The binder covered a mixed surface on an MFS transporter permease from Desulfobacterales: one face of a short helix, the strands beside it and the loops around them, with aromatic and aliphatic side chains lying among charged ones. It was a minibinder of 91 residues. All the structures here were computed, and every effect on binding was a call made from the modelled interface, with nothing measured.

Target sequence: MKETRPENKKIIIIPKEEAVFRMDKNGTWHNEHGKFEHPRIIRYFNTAIKKDENGYYVHQATGECEEKVYFPYEDTALFIVDILAGQDIGLILNTAQKMTLEQGYLFMESDTLYLITPDHKIKFSSHALVKLSKFIEEKNGKFSIKINEKAYPVQSSDKD

Starting binder sequence: MVFPFGPGFPFSFYQVFKFFFGEDADNWKLFQKFLDELDKIDSEEEREKLLKEFEKKFEKRIDEFKDELGDNYETIKENLKMLLEKLKKVR

Predicted starting complex, target first:
Amino acid sequence: MKETRPENKKIIIIPKEEAVFRMDKNGTWHNEHGKFEHPRIIRYFNTAIKKDENGYYVHQATGECEEKVYFPYEDTALFIVDILAGQDIGLILNTAQKMTLEQGYLFMESDTLYLITPDHKIKFSSHALVKLSKFIEEKNGKFSIKINEKAYPVQSSDKD
Amino acid sequence: MVFPFGPGFPFSFYQVFKFFFGEDADNWKLFQKFLDELDKIDSEEEREKLLKEFEKKFEKRIDEFKDELGDNYETIKENLKMLLEKLKKVR
């Protein structure tokens, strides 16, 4: 009850329709001048991606302000951009976060592979798919990823 | 240029980005030149000098709106400095 607001941090919300940047189906950022090409700005934007109940946004914090800039994206906002194959498969996201296959399930649709988790749909980049392909097995028309003694079935839309 | 926020509302990072990088191709080119030059420098001292040089260049563009910005002028300059500092640290 005696809680004061010692931090008067303001939260600025920019709705998706007002964003001046967007993410395409391959995970590339664009503004009105074209695609982002410089690694520094790409990494800045990628590492700032967050999600809440209203969607994905680019998060920026300054002294007394936080900004959430929700942005349009054509397919997904999160991408697996690399994998690290060792005893287990490590997944490196565009955000630089690391995940494992156990955190979700694999889903294939129209030659695109996703990792589906409770909170996210995460798309495998072409580069990550090439690396993952050496672990693909097929049994009775069904695909799975097998590494060491673990197998991760690949679910798909019907009629593959 | 019209500022949608009244007095005392901080000018956001997004507005800095939109104003200097999204609306003016010359500012976008200047920004990319900063990043390109930053990549050529290994010395922390030279990187800091470059940062201050470009801060001044962008601040001159903000100064064109000083009267219109009023109390928000210092906040915008601070947000610009922080944006450039963050980009300097991204590898």
């Amino acid at each position: 009850m005696k809680e004061t607001r010692p931090e008067n941090k303001k939260i600025i919300i920019i709705p998706k329709e007002e964003a001046v940047f967007r993410m395409d189906k391959n995970g590339t950022w664009h503004n009105e001048h074209g695609k982002f090409e410089h690694p520094r700005i790409i990494r800045y934007f990628n590492t700032a991606i967050k999600k809440d109940e209203n969607g994905y946004y680019v998060h920026q914090a300054t002294g007394e302000c936080e900004e959430k800039v929700y942005f349009p994206y054509e397919d997904t906002a999160l991408f697996i951009v690399d994998i690290l194959a060792g005893q287990d498969i490590g997944l490196i996201l565009n955000t630089a976060q690391k995940m494992t296959l156990e955190q979700g399930y694999l889903f294939m649709e129209s030659d695109t592979l996703y990792l589906i988790t409770p909170d996210h749909k995460i798309k495998f980049s072409s580069h990550a798919l090439v690396k993952l392909s050496k672990f693909i097995e097929e049994k009775n028309g069904k695909f799975s990823i097998k590494i060491n003694e673990k197998a991760y079935p690949v679910q798909s839309s019907d009629k593959d | 240029m019209v500022f949608p926020f009244g007095p005392g509302f901080p000018f956001s990072f997004y507005q800095v980005f939109k104003f200097f990088f999204g609306e003016d191709a010359d500012n976008w080119k200047l920004f990319q030149k900063f990043l390109d030059e930053l990549d050529k420098i290994d010395s922390e001292e030279e990187r800091e000098k470059l940062l201050k040089e470009f801060e001044k260049k962008f601040e001159k563009r903000i100064d064109e709106f000083k009267d219109e910005l009023g109390d928000n002028y210092e906040t915008i300059k601070e947000n610009l400095k922080m944006l450039l500092e963050k980009l300097k640290k991204v590898r």

The target's helix supplied Arg40, Ile41, Arg43, Tyr44 and Phe45, and its strands Ile12, Ile14, Gln60, Ala61, Glu67 and Val69. Each design was made from, and compared with, the best one so far, called the template. Residues belong to the binder unless marked as the target's.

## Design 1: position 82

The variant with glutamine in place of Met82, set against the template, was predicted to be a weaker binder. Met82, in the fourth helix, had packed against target Thr62. Glutamine has a similar reach but ends in a polar amide, which may have suited that contact less well. The variant could not be placed confidently on the target, and the starting design remained the template.

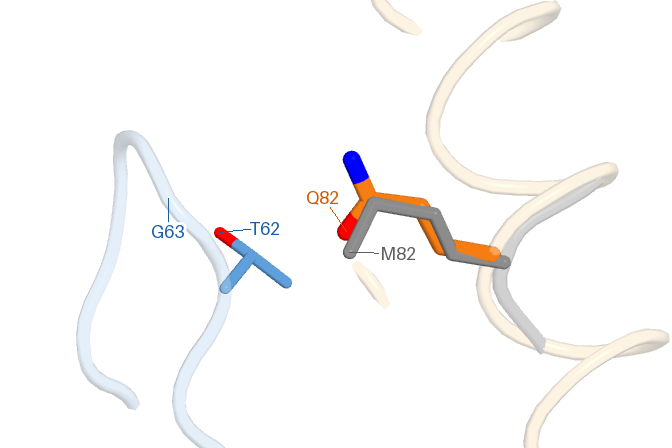
Glutamine in place of Met82 near target Thr62 and Gly63, with the old side chain gray, the new one orange and the target's residues blue. Throughout, dashed lines are the polar contacts of just the one model drawn; the text goes by what most predictions agree on, which may be fewer bonds.

## Design 2: positions 14 and 83

Applied to the template, glutamate in place of Tyr14 and serine in place of Leu83 strongly disfavored predicted binding. Tyr14, in the first helix, had lain against target Ile14, Val20 and Val69, and had hydrogen-bonded to the backbone of target Glu18. Leu83, in the fourth helix, had rested on target Tyr44.

No reliable pose emerged. Glutamate would bring a charge into a greasy patch flanked by acids, and serine would give the target's ring little to lean on. Either could have done the damage, and neither was kept.

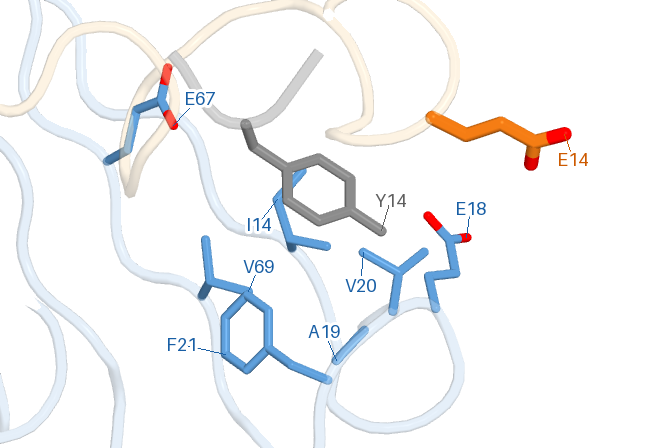
Glutamate in place of Tyr14, with the variant laid onto the earlier pose, among target residues including Ile14, Glu18, Val20 and Val69.

## Design 3: positions 10 and 91

With aspartate in place of Pro10 and glutamine in place of Arg91, the computed binding came out worse than the template's. Pro10, in the opening loop, had only grazed target Lys10. Arg91, the last residue, had made a backbone hydrogen bond to target Arg43, which glutamine could in principle also make.

The old contacts therefore explained little, and the new pose was too uncertain to read. Losing proline may have loosened the loop, but its effect could not be separated from that of the other replacement. Both were dropped.

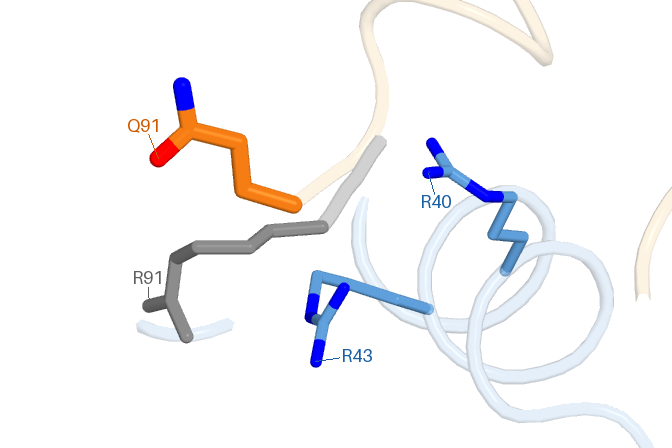
Glutamine in place of Arg91, with target Arg40 and Arg43.

## Design 4: positions 10 and 86

For threonine in place of Pro10 together with alanine in place of Lys86, predicted affinity was severely compromised. Lys86 had reached from the fourth helix across target Tyr44 and Gln60 to hydrogen-bond with the backbone of target Ala61. Alanine can neither span that distance nor donate a side-chain hydrogen bond.

That seemed the likelier cause, although both designs lacking Pro10 had now fared badly and had no dependable pose. The template stayed as it was.

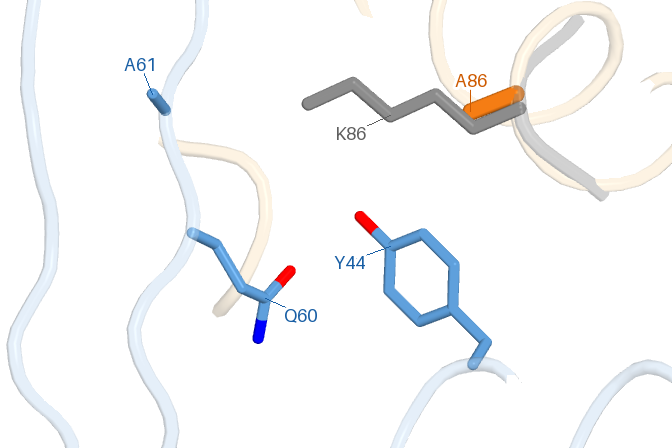
Alanine in place of Lys86, with target Tyr44, Gln60 and Ala61.

## Design 5: position 86

The binder was next given arginine in place of Lys86, and what followed was a predicted gain in binding. Arginine preserved the packing on target Tyr44 and the hydrogen bond to the backbone of target Ala61. Where lysine had merely touched target Gln60, arginine hydrogen-bonded to it.

Its flat guanidinium group offers several donors, which probably let it serve both polar partners while the side chain lay against the ring. Although Tyr14 lost its contact with target Val20 in this model, the design became the template.

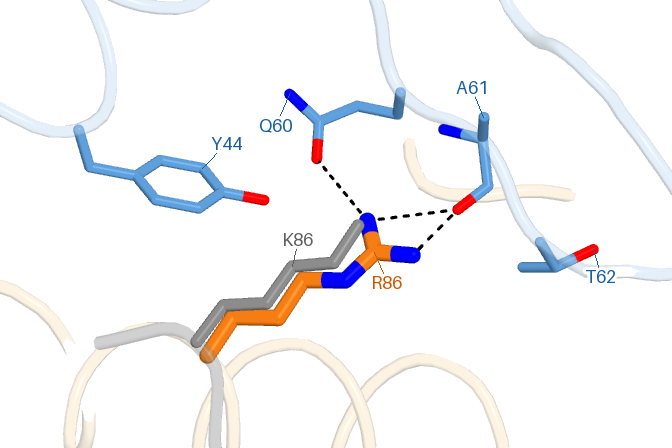
Arginine in place of Lys86, with target Tyr44, Gln60, Ala61 and Thr62.

## Design 6: positions 12 and 22

The variant with asparagine in place of Ser12 and serine in place of Gly22 was modelled as a stronger binder than the template. Both positions were in loops, at either end of the first helix. Ser12 had hydrogen-bonded to target Glu67, whereas Asn12 packed on target Ile12. Gly22 had made a backbone hydrogen bond to target His33, whereas Ser22 only brushed target Val20, Glu32 and His33.

Those exchanges hardly looked like gains. Nearby, however, Phe11 picked up contacts with target Ala61, Cys65 and Glu67, so the benefit may have come from a better-seated opening loop. Neither replacement could be credited alone, and both went into the new template.

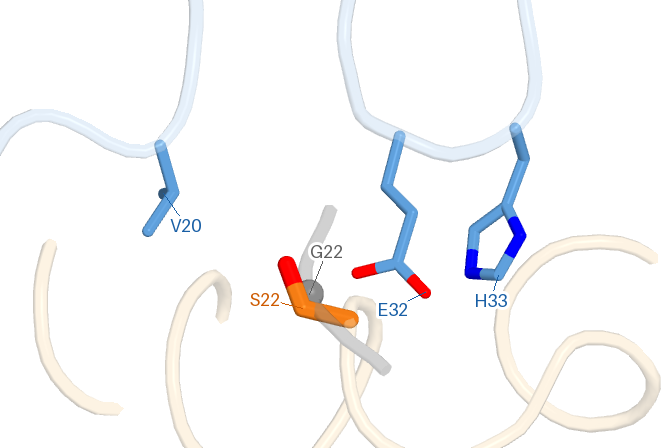
Serine in place of Gly22, with target Val20, Glu32 and His33.

## Design 7: positions 11 and 18

Putting methionine in place of Phe11 and isoleucine in place of Lys18 disfavored binding in the prediction. Phe11 had spread across target Gln60 to Thr62 and Cys65 to Glu67, while Met11 found no lasting contact. A flexible chain is probably a poor substitute for a broad ring on that surface.

In the first helix, Ile18 still packed on target Val20 but could not keep the lysine's salt bridge to target Glu18. Tyr14 also lost its packing on that glutamate. With plausible costs at both positions, the blame could not be divided, and the pair was discarded.

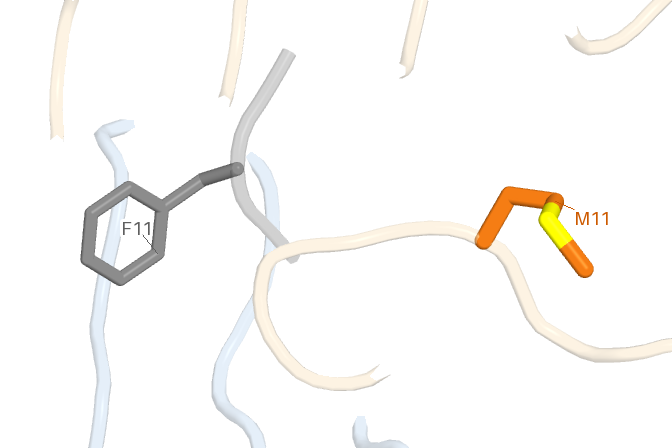
Methionine in place of Phe11, with the old binder laid onto the new pose and no target residue close enough to be drawn.

## Design 8: position 1

With glutamine in place of Met1, computed binding was far worse than the template's. Neither residue held a steady contact with the target, so nothing local explained the result. Elsewhere, Phe11 lost target Ala61 and Glu67, and Arg91 came near the like charge of target Arg40, though Phe17 gained target Phe36. The effect may have been indirect. Met1 was retained.

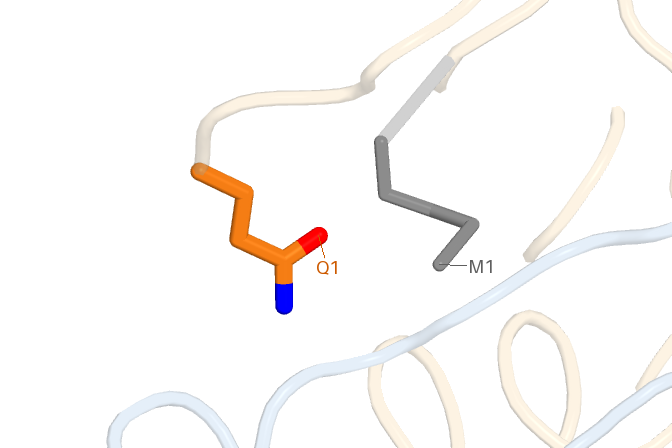
Glutamine in place of Met1, with the old binder laid onto the new pose and no target residue near enough to be drawn.

## Design 9: position 86

Predicted affinity fell sharply with glycine in place of Arg86. The packing on target Tyr44 and the hydrogen bonds to target Gln60 and Ala61 all disappeared, and a new contact between Phe13 and target Tyr44 did not make up for them. Glycine may also have weakened the helix. Taken with the lysine and alanine results, this suggested that the site needed a long side chain with donors at its tip. Arg86 stayed.

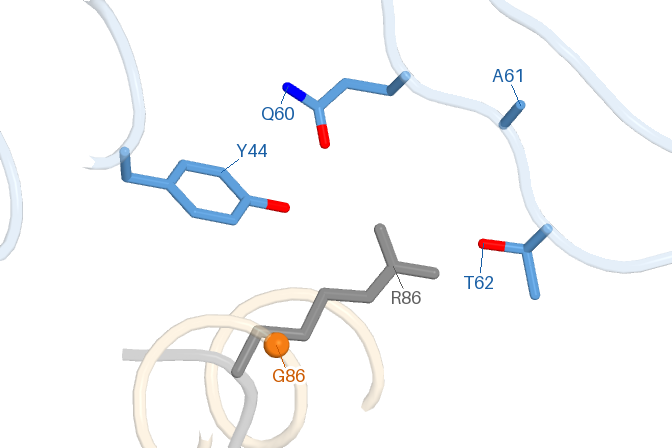
Glycine in place of Arg86, with target Tyr44, Gln60, Ala61 and Thr62.

## Design 10: position 83

The binder then received aspartate in place of Leu83, and a large loss of predicted binding followed. Leucine had offered target Tyr44 a nonpolar surface, and the variant had no trustworthy pose. A short, charged side chain would be costly to bury there and is a poor helix former. This agreed with the earlier design carrying serine, and showed that a change at position 83 could be damaging by itself. Leu83 was kept.

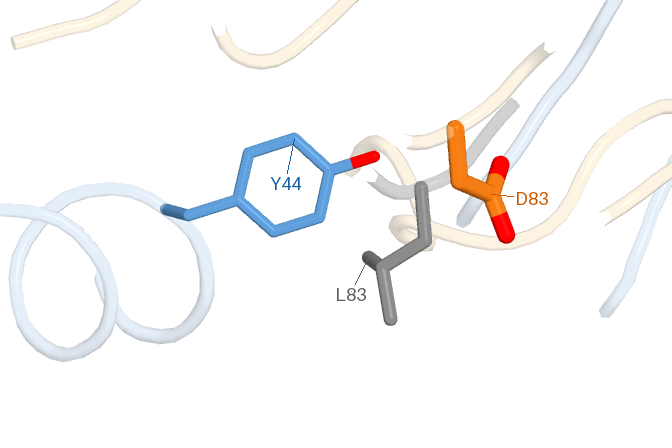
Aspartate in place of Leu83, with the variant laid onto the earlier pose, beside target Tyr44.

## Design 11: positions 14 and 39

The variant with alanine in place of Tyr14 and tyrosine in place of Asp39 was expected to bind much more weakly than the template. Tyr14 had been filling the space among target Ile14, Glu18, Val20 and Val69, which a methyl group would leave largely empty. Asp39, in the second helix, had formed a salt bridge with target Arg40, which neutral tyrosine cannot do. The model settled on no convincing pose, the two losses could not be separated, and the template was unchanged.

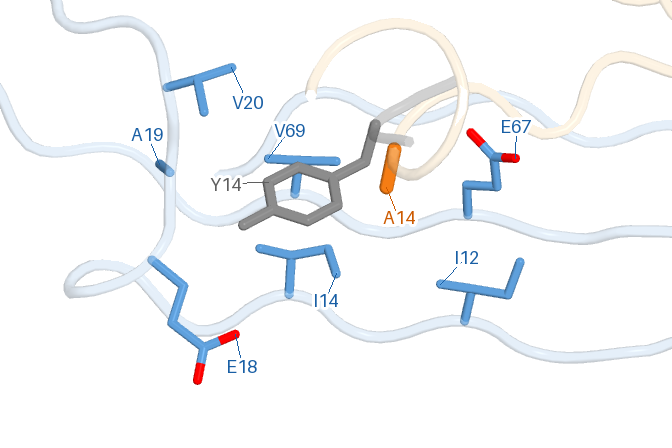
Alanine in place of Tyr14, among target residues including Ile14, Glu18, Val20 and Val69.

## Design 12: positions 11 and 14

Applied together, proline in place of Phe11 and alanine in place of Tyr14 weighed heavily against predicted binding. This removed both the ring that lay across the target strands around Ala61 and Glu67 and the ring that sat by target Ile14 and Val69. Proline may also have reshaped the loop. The pose was again uncertain, and neither replacement was carried forward. Every design lacking Tyr14 had done badly, though always with a second replacement present.

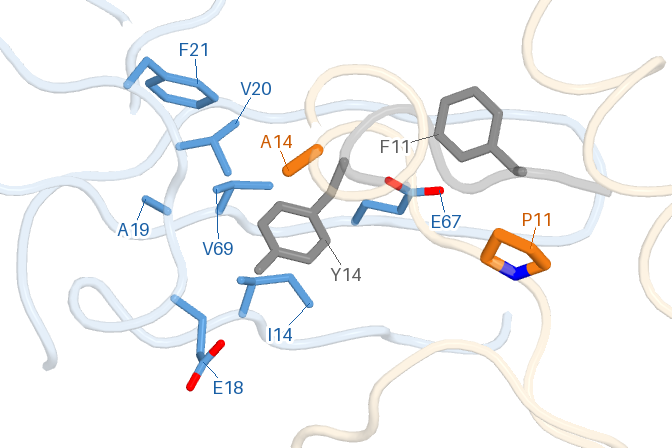
Alanine in place of Tyr14 and proline in place of Phe11, with target residues including Ile14, Val20, Glu67 and Val69.

## Design 13: positions 17 and 87

With arginine in place of Phe17 and isoleucine in place of Leu87, the prediction was far worse than for the template. Phe17, in the first helix, had packed on target Phe45. Leu87, in the fourth, had nestled against target Arg40, Ile41 and Tyr44, with a backbone hydrogen bond to that arginine.

Arginine would put a charge into an aromatic contact, while isoleucine changes shape and keeps the chemistry. With no well-defined pose, their shares of the loss were unclear, and both were set aside.

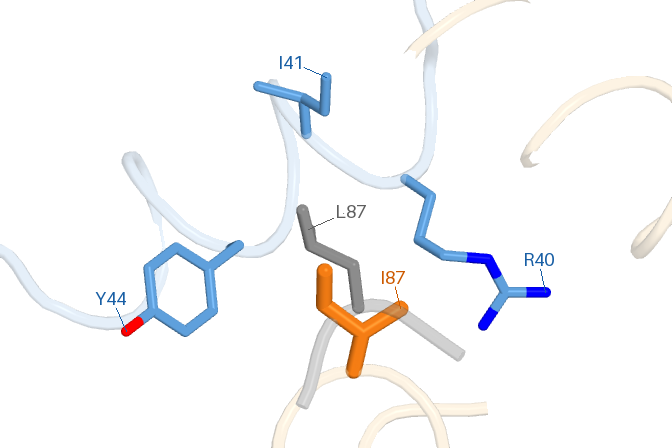
Isoleucine in place of Leu87, with target Arg40, Ile41 and Tyr44.

## Design 14: position 87

For isoleucine in place of Leu87 on its own, predicted affinity was badly compromised. Ile87 still touched target Arg40 and Tyr44, but lost target Ile41 and the backbone hydrogen bond. Farther off, Phe11 let go of target Ala61, Cys65 and Glu67, while Trp28 gained target Ile41.

Isoleucine branches closer to the backbone than leucine, and that probably altered how the helix sat. The preceding loss therefore need not have come from position 17. Leu87 remained.

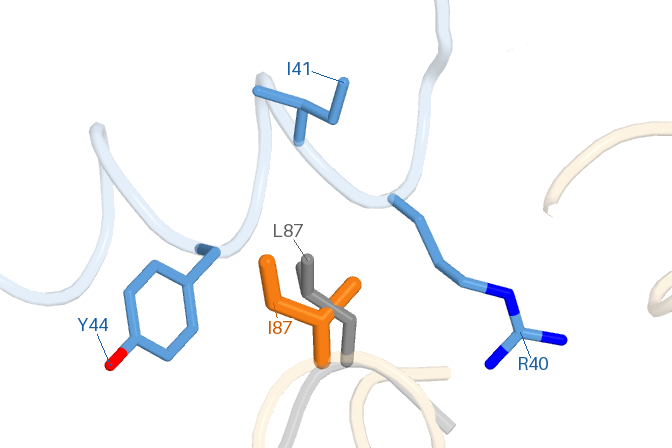
Isoleucine as the sole replacement, in place of Leu87, beside target Arg40, Ile41 and Tyr44.

## Design 15: position 36

The binder was changed by putting proline in place of Asp36, and the computed result was a major impairment of binding. Asp36, in the second helix, had both packed on and hydrogen-bonded to target His38, and proline kept only the packing. Lacking an amide hydrogen, proline may also have distorted the helix. The salt bridge from Lys18 to target Glu18 was lost too, which hinted at a wider shift. The replacement was not kept.

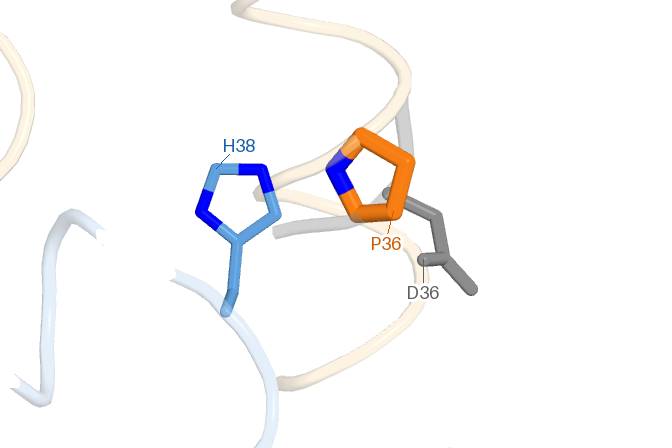
Proline in place of Asp36, beside target His38.

## The resulting binder

The best design overall was design 6, with asparagine in place of Ser12, serine in place of Gly22 and arginine in place of Lys86. It was predicted to bind far better than the starting design, through a confidently modelled interface.

Final binder sequence: MVFPFGPGFPFNFYQVFKFFFSEDADNWKLFQKFLDELDKIDSEEEREKLLKEFEKKFEKRIDEFKDELGDNYETIKENLKMLLERLKKVR

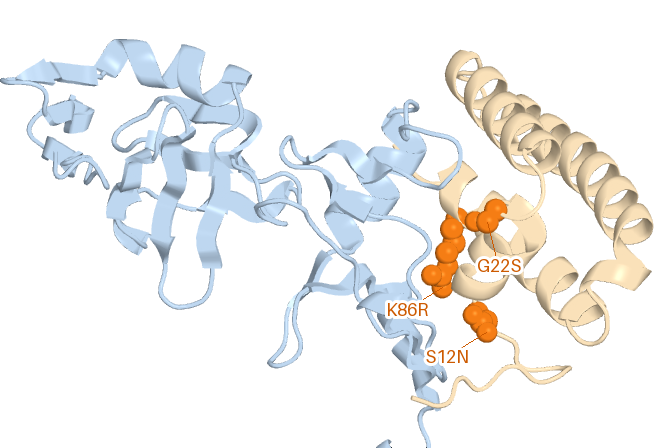
The whole final complex, with the target pale blue, the binder pale orange and the side chains that differ from the start as orange spheres.

## What this target wants

The clearest evidence concerned the binder's fourth helix, around target Tyr44. The predictions favored leucine at 83 against the ring, and leucine over isoleucine at 87, where it also reached target Ile41. At 86 they favored a long hydrogen-bond donor able to meet target Gln60 and Ala61, with arginine ahead of lysine.

They also favored aromatic rings at 11, across the target strands, and at 14, by target Ile14, Val20 and Val69, though these were changed only in pairs. The same caution applied to Asn12 with Ser22, to Pro10, and to the salt bridges from Lys18 to target Glu18 and from Asp39 to target Arg40. Phe17 sat on target Phe45, but its own contribution was never established. Aspartate at 36, hydrogen-bonded to target His38, was preferred to proline.

The predictions argued against shortening position 86, putting small polar or charged groups on the nonpolar patches, and placing proline in the second helix. They also preferred methionine to glutamine at 82 and at 1, the latter a reminder that a residue with no steady target contact was not necessarily free to change.